Substitutions in a minibinder against a thioredoxin domain-containing protein

The target is a thioredoxin domain-containing protein, and the sequence shown may represent a single domain of it.

Target sequence: MNKFLTLLFFSFVLTSCAQENQTAFKKEALKNEMVALNGSNIAFKNILKKYKGKTVVIDVWASWCSDCIKGMPKVKALQSQFPTTTFLFISMDKTSEAWQKGIQKYEITGEHYMATDGMKGVFGKAINLDWIPRYMVIDKKGKIALFKAIEADDIKLIETLNTLN

The binder is an 82-residue helical miniprotein.

Starting binder sequence: MSERERYRRRLLEAAAEVERAYRAGDAEAMARAFQLLASINMTDEEMRRASEEQRRIREGGRDSRRGMLRFMLRIFRRLLRR

Backbone model:
Amino acid sequence: MNKFLTLLFFSFVLTSCAQENQTAFKKEALKNEMVALNGSNIAFKNILKKYKGKTVVIDVWASWCSDCIKGMPKVKALQSQFPTTTFLFISMDKTSEAWQKGIQKYEITGEHYMATDGMKGVFGKAINLDWIPRYMVIDKKGKIALFKAIEADDIKLIETLNTLN
Amino acid sequence: MSERERYRRRLLEAAAEVERAYRAGDAEAMARAFQLLASINMTDEEMRRASEEQRRIREGGRDSRRGMLRFMLRIFRRLLRR
């Protein structure tokens, strides 16, 4: 009787945690080319290489996204709390014009790239993107430490960054 | 299949997702389905206006599920005319 209940309880716990413990990007995401502010293309894996040795917060956003913009003060507060963390903004805008105007208008400081095929493109599908804003945390070795948050003040996001320093 | 037919198929599939979320009483699933649908075939400017209105409806409180459905039906009609 007790062993059977223990196995059922253990099964629920394991199922609950599995999706949030993904530690590696899919090959499709890593190969995906993004556009830098200077107009050049760069594969996402090479963007991640630039920031190895640093904790990275990925912020998936767009200039058209009202929820992203409303949350920007919380993102800026997070940047102040973790000044050695790299903030990597990946835009879902469809045009470079809207993307760059959004960066300027909302004074978004950090590293900026655009995924030109949008939320249902290769990168978005590979990270199971179903909503923006979307946050991810990448550790100093380039592994995913937090797969998904949708609020910049999410306690899991803050705790992950505190752990990684 | 023609480009027009692929476009209409994607719109109808998205409408079905919104309807399922509406019937399930899941306003957050409706908002997710809308954000994904609109990102396919709206310009950045159209998306900006739609995103603002969607957030306002979602945060407006009572009856936000019905308001979201009416809003999404307006958007679907606009997209179908393209």

The target's site combines exposed loop tryptophans, Trp64 and Trp131, with a loop running from Asp93 to Thr95, a patch formed by Met119, Lys120 and Asp130, and a polar helical stretch carrying Ser66, Asp67 and Lys70. The binder meets it mainly through helices 2 and 3. All complexes described here are models, and the binding outcomes are predicted from them rather than measured. Each step modifies the running best, initially the starting binder, and is compared with it.

Step 1. With Asp44→Arg, Arg48→Val and Arg55→Gln, all in binder helix 3, computed binding goes down sharply. In the starting design, Asp44 hydrogen-bonds to the target's Lys94–Thr95 loop, Arg48 lies against Trp64, and Arg55 reaches Ser66, Asp67 and Lys70. The variant cannot be placed reliably, so its contacts are unknown. A long, positive arginine may fit poorly where aspartate accepts hydrogen bonds, but the substitutions cannot be judged separately.

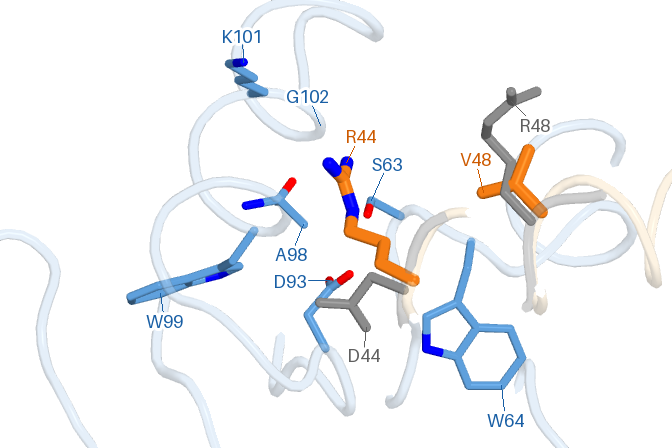
Asp44→Arg and Arg48→Val overlaid on the earlier pose near target Trp64, Asp93 and Ala98, with old side chains gray, new ones orange and target residues blue. Only one of the repeated predictions is pictured each time, with dashes for its possible hydrogen bonds; only those that persist from model to model count as bonds in the text.

Step 2. The predicted effect of Asn41→Asp, Arg48→Ile and Arg58→Lys is strongly negative. Binder Asn41, in helix 2, only grazes target Lys94, while Arg58, in helix 3, forms a salt bridge with Asp67 and rests on Trp131. Lysine keeps that charge without arginine's flat guanidinium group, and isoleucine puts a branched side chain where Arg48 meets Trp64. No dependable complex emerges to show which change matters.

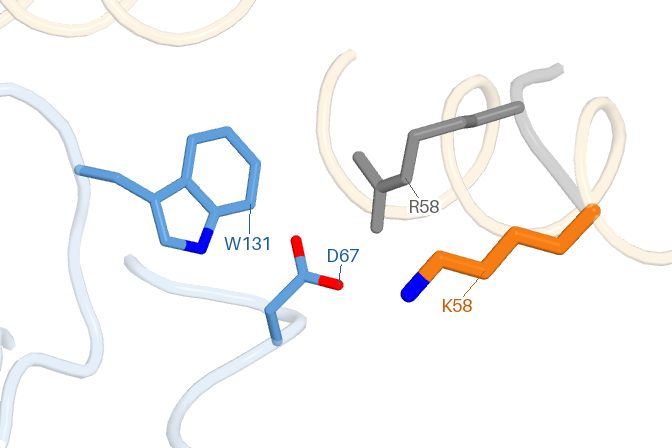
Arg58→Lys overlaid on the earlier pose, with target Asp67 and Trp131.

Step 3. Ser51→Asn, in helix 3, is expected to give a much weaker binder. The serine hydrogen-bonds to the backbone of target Trp64 and Ser66. Asparagine still touches Trp64 and bonds to Ser66, but loses the Trp64 backbone bond. Elsewhere, binder Ser39, Ile40 and Arg58 lose their packing against Met119, Lys120 and Trp131, respectively. A small hydroxyl probably lets the helix sit closer than an amide does.

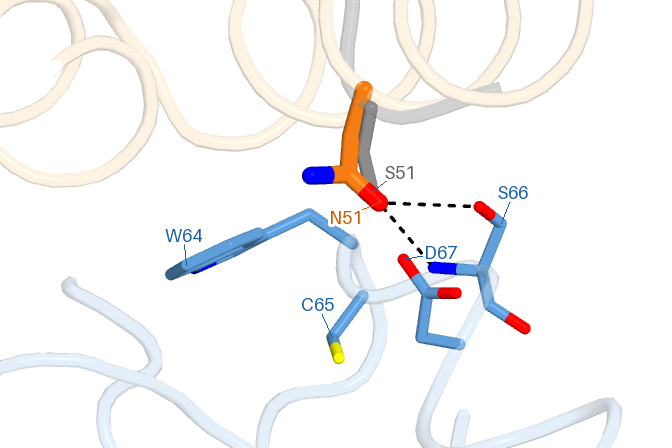
Ser51→Asn beside target Trp64, Cys65, Ser66 and Asp67.

Step 4. Asn41→Val, at the end of helix 2, is expected to give a much stronger binder. Like asparagine, valine makes only glancing contact with target Lys94, and the binder actually loses the packing of Ser39 on Met119 and Arg58 on Trp131. The contacts do not explain the gain, although a nonpolar side chain might help settle the binder's own fold. This variant becomes the running best.

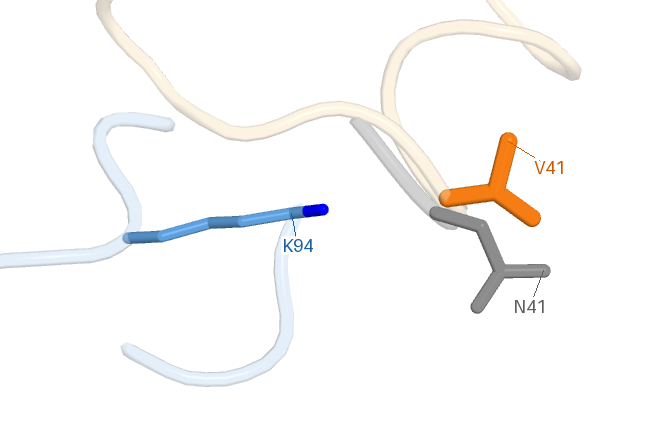
Asn41→Val near target Lys94.

Step 5. Arg48→Leu, Ser51→Gln and Arg55→Leu together have a large negative predicted effect. The model gives no trustworthy placement for this altered face of helix 3. Leucine cannot reproduce the hydrogen bond from Arg55 to target Ser66, and glutamine may be too long for the space Ser51 occupies against the target backbone. That reading agrees with step 3, but remains an inference.

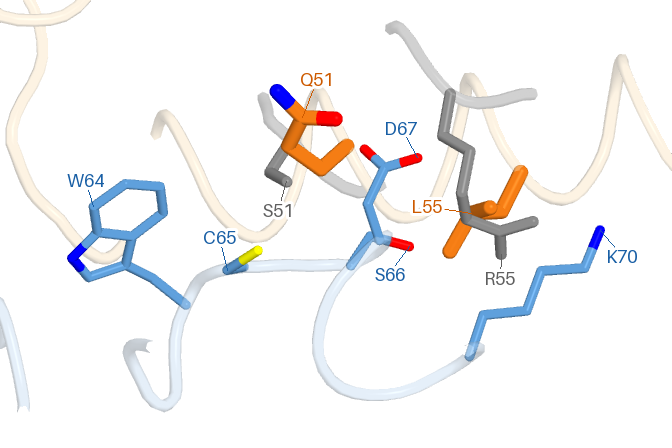
Arg55→Leu and Ser51→Gln overlaid on the earlier pose, with target Trp64, Ser66, Asp67 and Lys70.

Step 6. After Gln35→His, in helix 2, computed binding goes down steeply. The glutamine fits among target Trp64, Met119 and Trp131 and hydrogen-bonds to the backbone of Ile132. This substitution alone leaves the binding position uncertain. A rigid imidazole ring probably cannot match the reach and bonding geometry of a flexible amide in such a confined space.

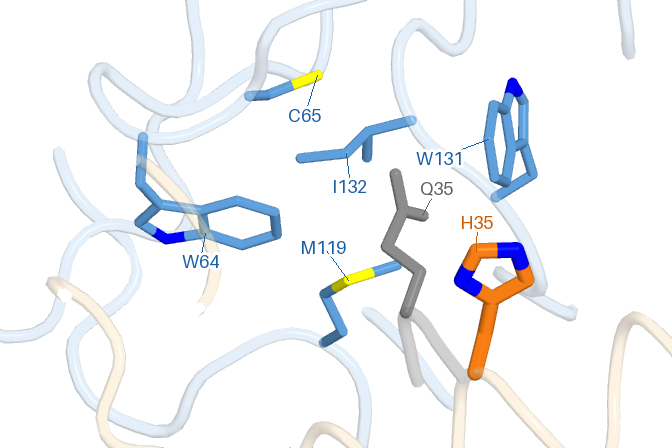
Gln35→His overlaid on the earlier pose, among target Trp64, Met119, Trp131 and Ile132.

Step 7. For Asp44→Asn, the predicted effect is strongly negative. Asparagine replaces an unfavorable pairing of negative charges with a hydrogen bond to target Asp93, and retains contact with Trp64, Ala98 and the Lys94 backbone. However, the bonds to the side chain and backbone of Thr95 disappear, the binder shifts, and its Ser39 leaves Trp64. The carboxylate's ability to accept hydrogen bonds from this loop seems to outweigh the nearby repulsion.

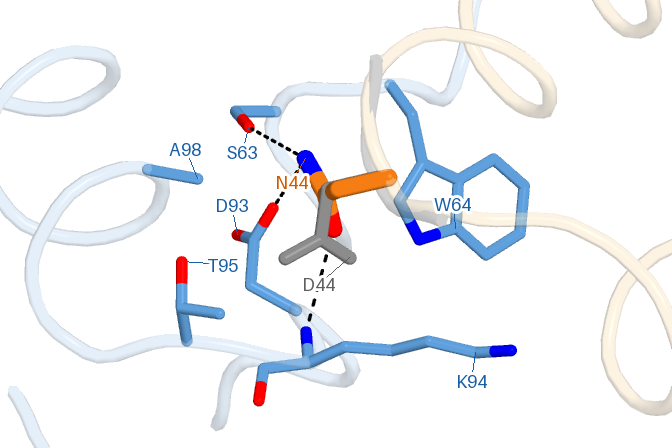
Asp44→Asn with target Trp64, Asp93, Lys94, Thr95 and Ala98.

Step 8. With Ile40→Ala, Arg62→Pro and Ile75→Val, computed binding goes up. At position 40, in helix 2, alanine gives up isoleucine's packing on target Lys120 but keeps the backbone hydrogen bond to Lys94. Binder positions 62, in a loop, and 75, in helix 4, have no consistent target contact before or after. Proline might stiffen the loop, but the contacts offer no explanation and no substitution can be credited individually. All three are carried into the running best.

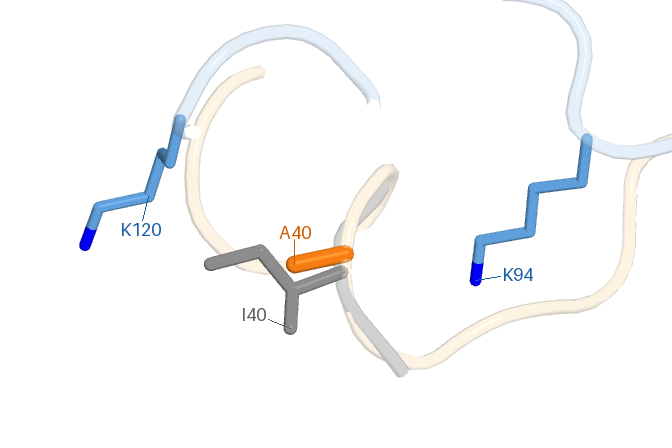
Ile40→Ala near target Lys94 and Lys120.

Step 9. The variant carrying Arg32→Asn, Ala40→Val and Met47→Val is expected to be a far weaker binder. Arg32, in helix 2, rests on target Trp131 and forms a salt bridge with Asp130, which neutral asparagine cannot do. Valine shortens the side chain that meets Trp64 from position 47, in helix 3, and adds branching at position 40. With no reliable model of the complex, their contributions remain unresolved.

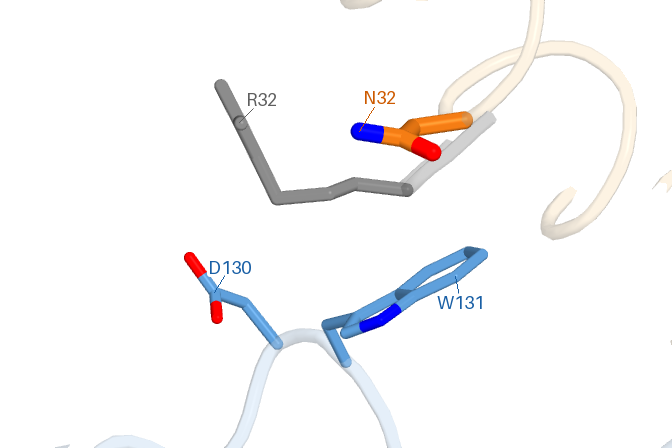
Arg32→Asn overlaid on the earlier pose, with target Asp130 and Trp131.

Step 10. Computed binding goes down with Met47→Leu, Arg55→Glu and Glu59→Arg, all in helix 3. Leucine still packs against target Trp64. Glu55 keeps the Ser66 hydrogen bond and forms a salt bridge with Lys70, but sits near the similarly charged Asp67. Arg59 makes no lasting contact, whereas Glu59 pairs with Lys70 in the running best. Binder Leu36, Ala40 and Ser51 also lose contacts with Met119, Lys94 and Trp64, respectively. The charge swap appears to relocate a salt bridge while the wider interface loosens.

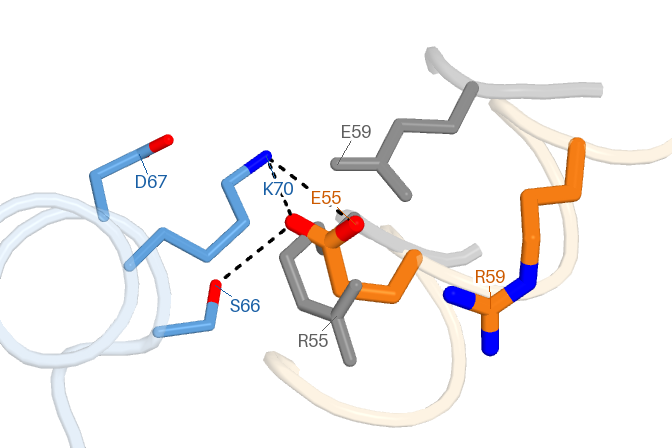
Arg55→Glu and Glu59→Arg with target Ser66, Asp67 and Lys70, the earlier binder overlaid on the new pose.

Step 11. Ala31→Thr, Val41→Phe and Arg48→Glu yield what is expected to be a much weaker binder. Each new residue keeps its predecessor's contact: position 31, in helix 2, against target Trp131, position 41 loosely with Lys94, and position 48 against Trp64. Added bulk or the reversed charge could be responsible, but the contacts do not reveal the cause.

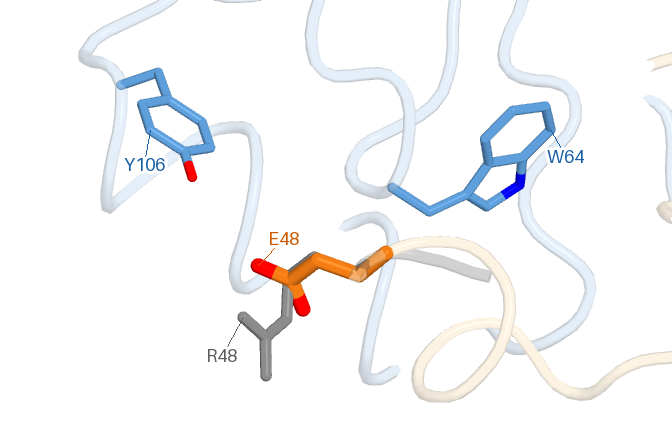
Arg48→Glu with target Trp64 and Tyr106.

Step 12. The combination of Ala31→Pro, Arg32→Asn and Arg55→Asn has a strongly negative predicted effect. Binder positions 31 and 32 still touch target Trp131, but the salt bridge to Asp130 is gone, and Leu36 also leaves that aspartate. Asn55 retains only its hydrogen bond to Ser66, and Ser51 no longer packs on Trp64. The shorter side chains plausibly loosen both edges of the interface, while proline may distort helix 2.

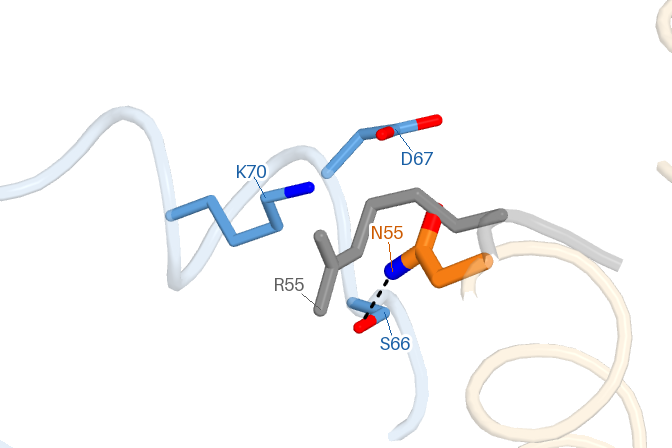
Arg55→Asn beside target Ser66, Asp67 and Lys70.

Step 13. With Arg10→Leu, Asp44→His and Glu52→Pro, computed binding goes down markedly. Arg10, in helix 1, has no regular contact with the target, and Glu52 only brushes Ser66. The variant's placement is unreliable. Histidine removes the carboxylate that engages the target's Lys94–Thr95 loop, and proline is likely to disrupt the middle of helix 3; either could account for the loss.

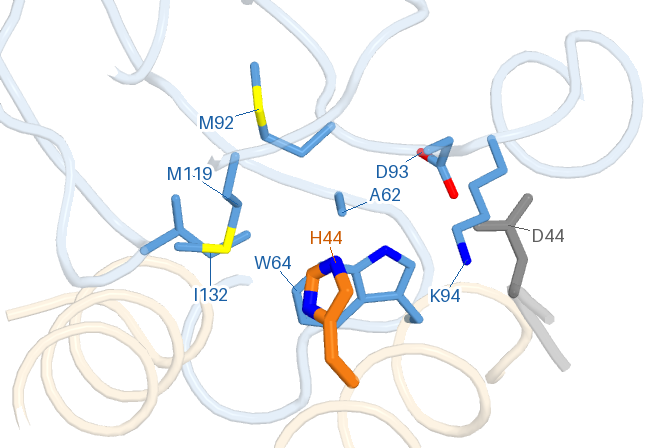
Asp44→His overlaid on the earlier pose, near target Trp64, Asp93, Lys94 and Met119.

Step 14. For Asp44→Asn, Arg48→Phe and Arg58→His, the predicted effect is large and negative, and the model settles on no clear binding position. Asn44 is already unfavorable on its own in step 7. Histidine is shorter than Arg58 and mostly uncharged, so it would probably forfeit the salt bridge to target Asp67. Whether phenylalanine suits the position beside Trp64 cannot be determined.

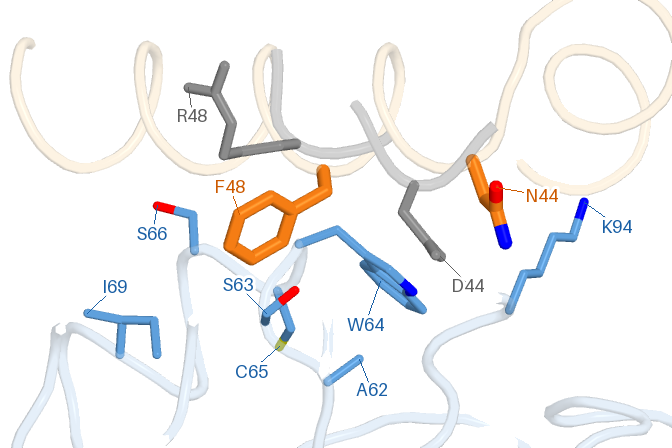
Asp44→Asn and Arg48→Phe overlaid on the earlier pose, near target Trp64, Ser66 and Lys94.

Step 15. Arg48→Ala leaves computed binding essentially unchanged. Alanine still touches target Trp64, which suggests that the contact depends on the part of the residue nearest the helix and needs neither arginine's length nor its charge. Losing the arginine is therefore unlikely by itself to explain the earlier declines, though larger replacements could carry their own costs. The running best keeps Arg48.

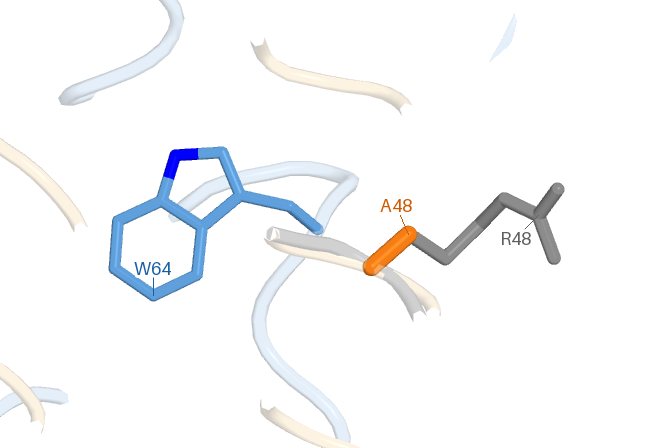
Arg48→Ala against target Trp64.

The best design overall is that of step 8, which carries Ile40→Ala, Asn41→Val, Arg62→Pro and Ile75→Val. Its interface is modeled with confidence, and it is expected to be a much stronger binder than the starting design.

Final binder sequence: MSERERYRRRLLEAAAEVERAYRAGDAEAMARAFQLLASAVMTDEEMRRASEEQRRIREGGPDSRRGMLRFMLRVFRRLLRR

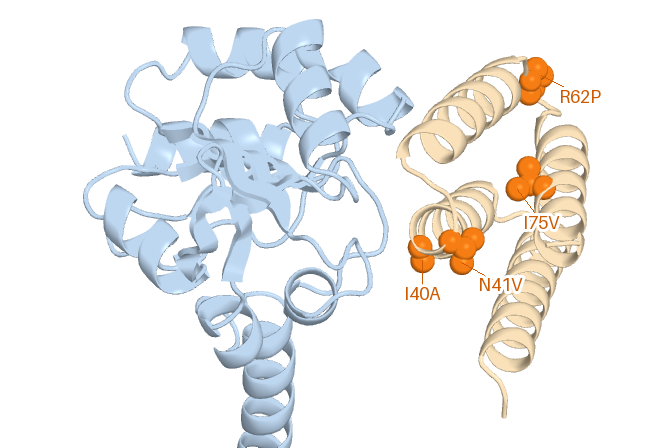
The final complex, with the target pale blue, the binder pale orange and the side chains that differ from the start shown as orange spheres.

The predictions favor a binder that surrounds target Trp64 and places well-fitted polar groups against the nearby backbone. The clearest preferences are for binder Gln35, a flexible amide reaching Ile132; Asp44, a carboxylate engaging Lys94 and Thr95; and Ser51, a small hydroxyl beside Trp64 and Ser66. Even modest substitutions at these positions are predicted to be costly.

Around them, the models support nonpolar packing from binder Ala31, Leu36 and Met47, and long charged side chains pairing Arg32 with target Asp130, Arg58 with Asp67, and Glu59 with Lys70, while Arg55 bonds to Ser66. This evidence is less direct, because these residues are either untested or changed only in combination. Valine is favored over asparagine at position 41, alanine serves at position 40, and position 48 accepts alanine as readily as arginine. The predictions argue against enlarging Ser51, putting a ring at position 35 or neutralizing Asp44, and more tentatively against shortening the charged side chains or placing proline in the contacting helices.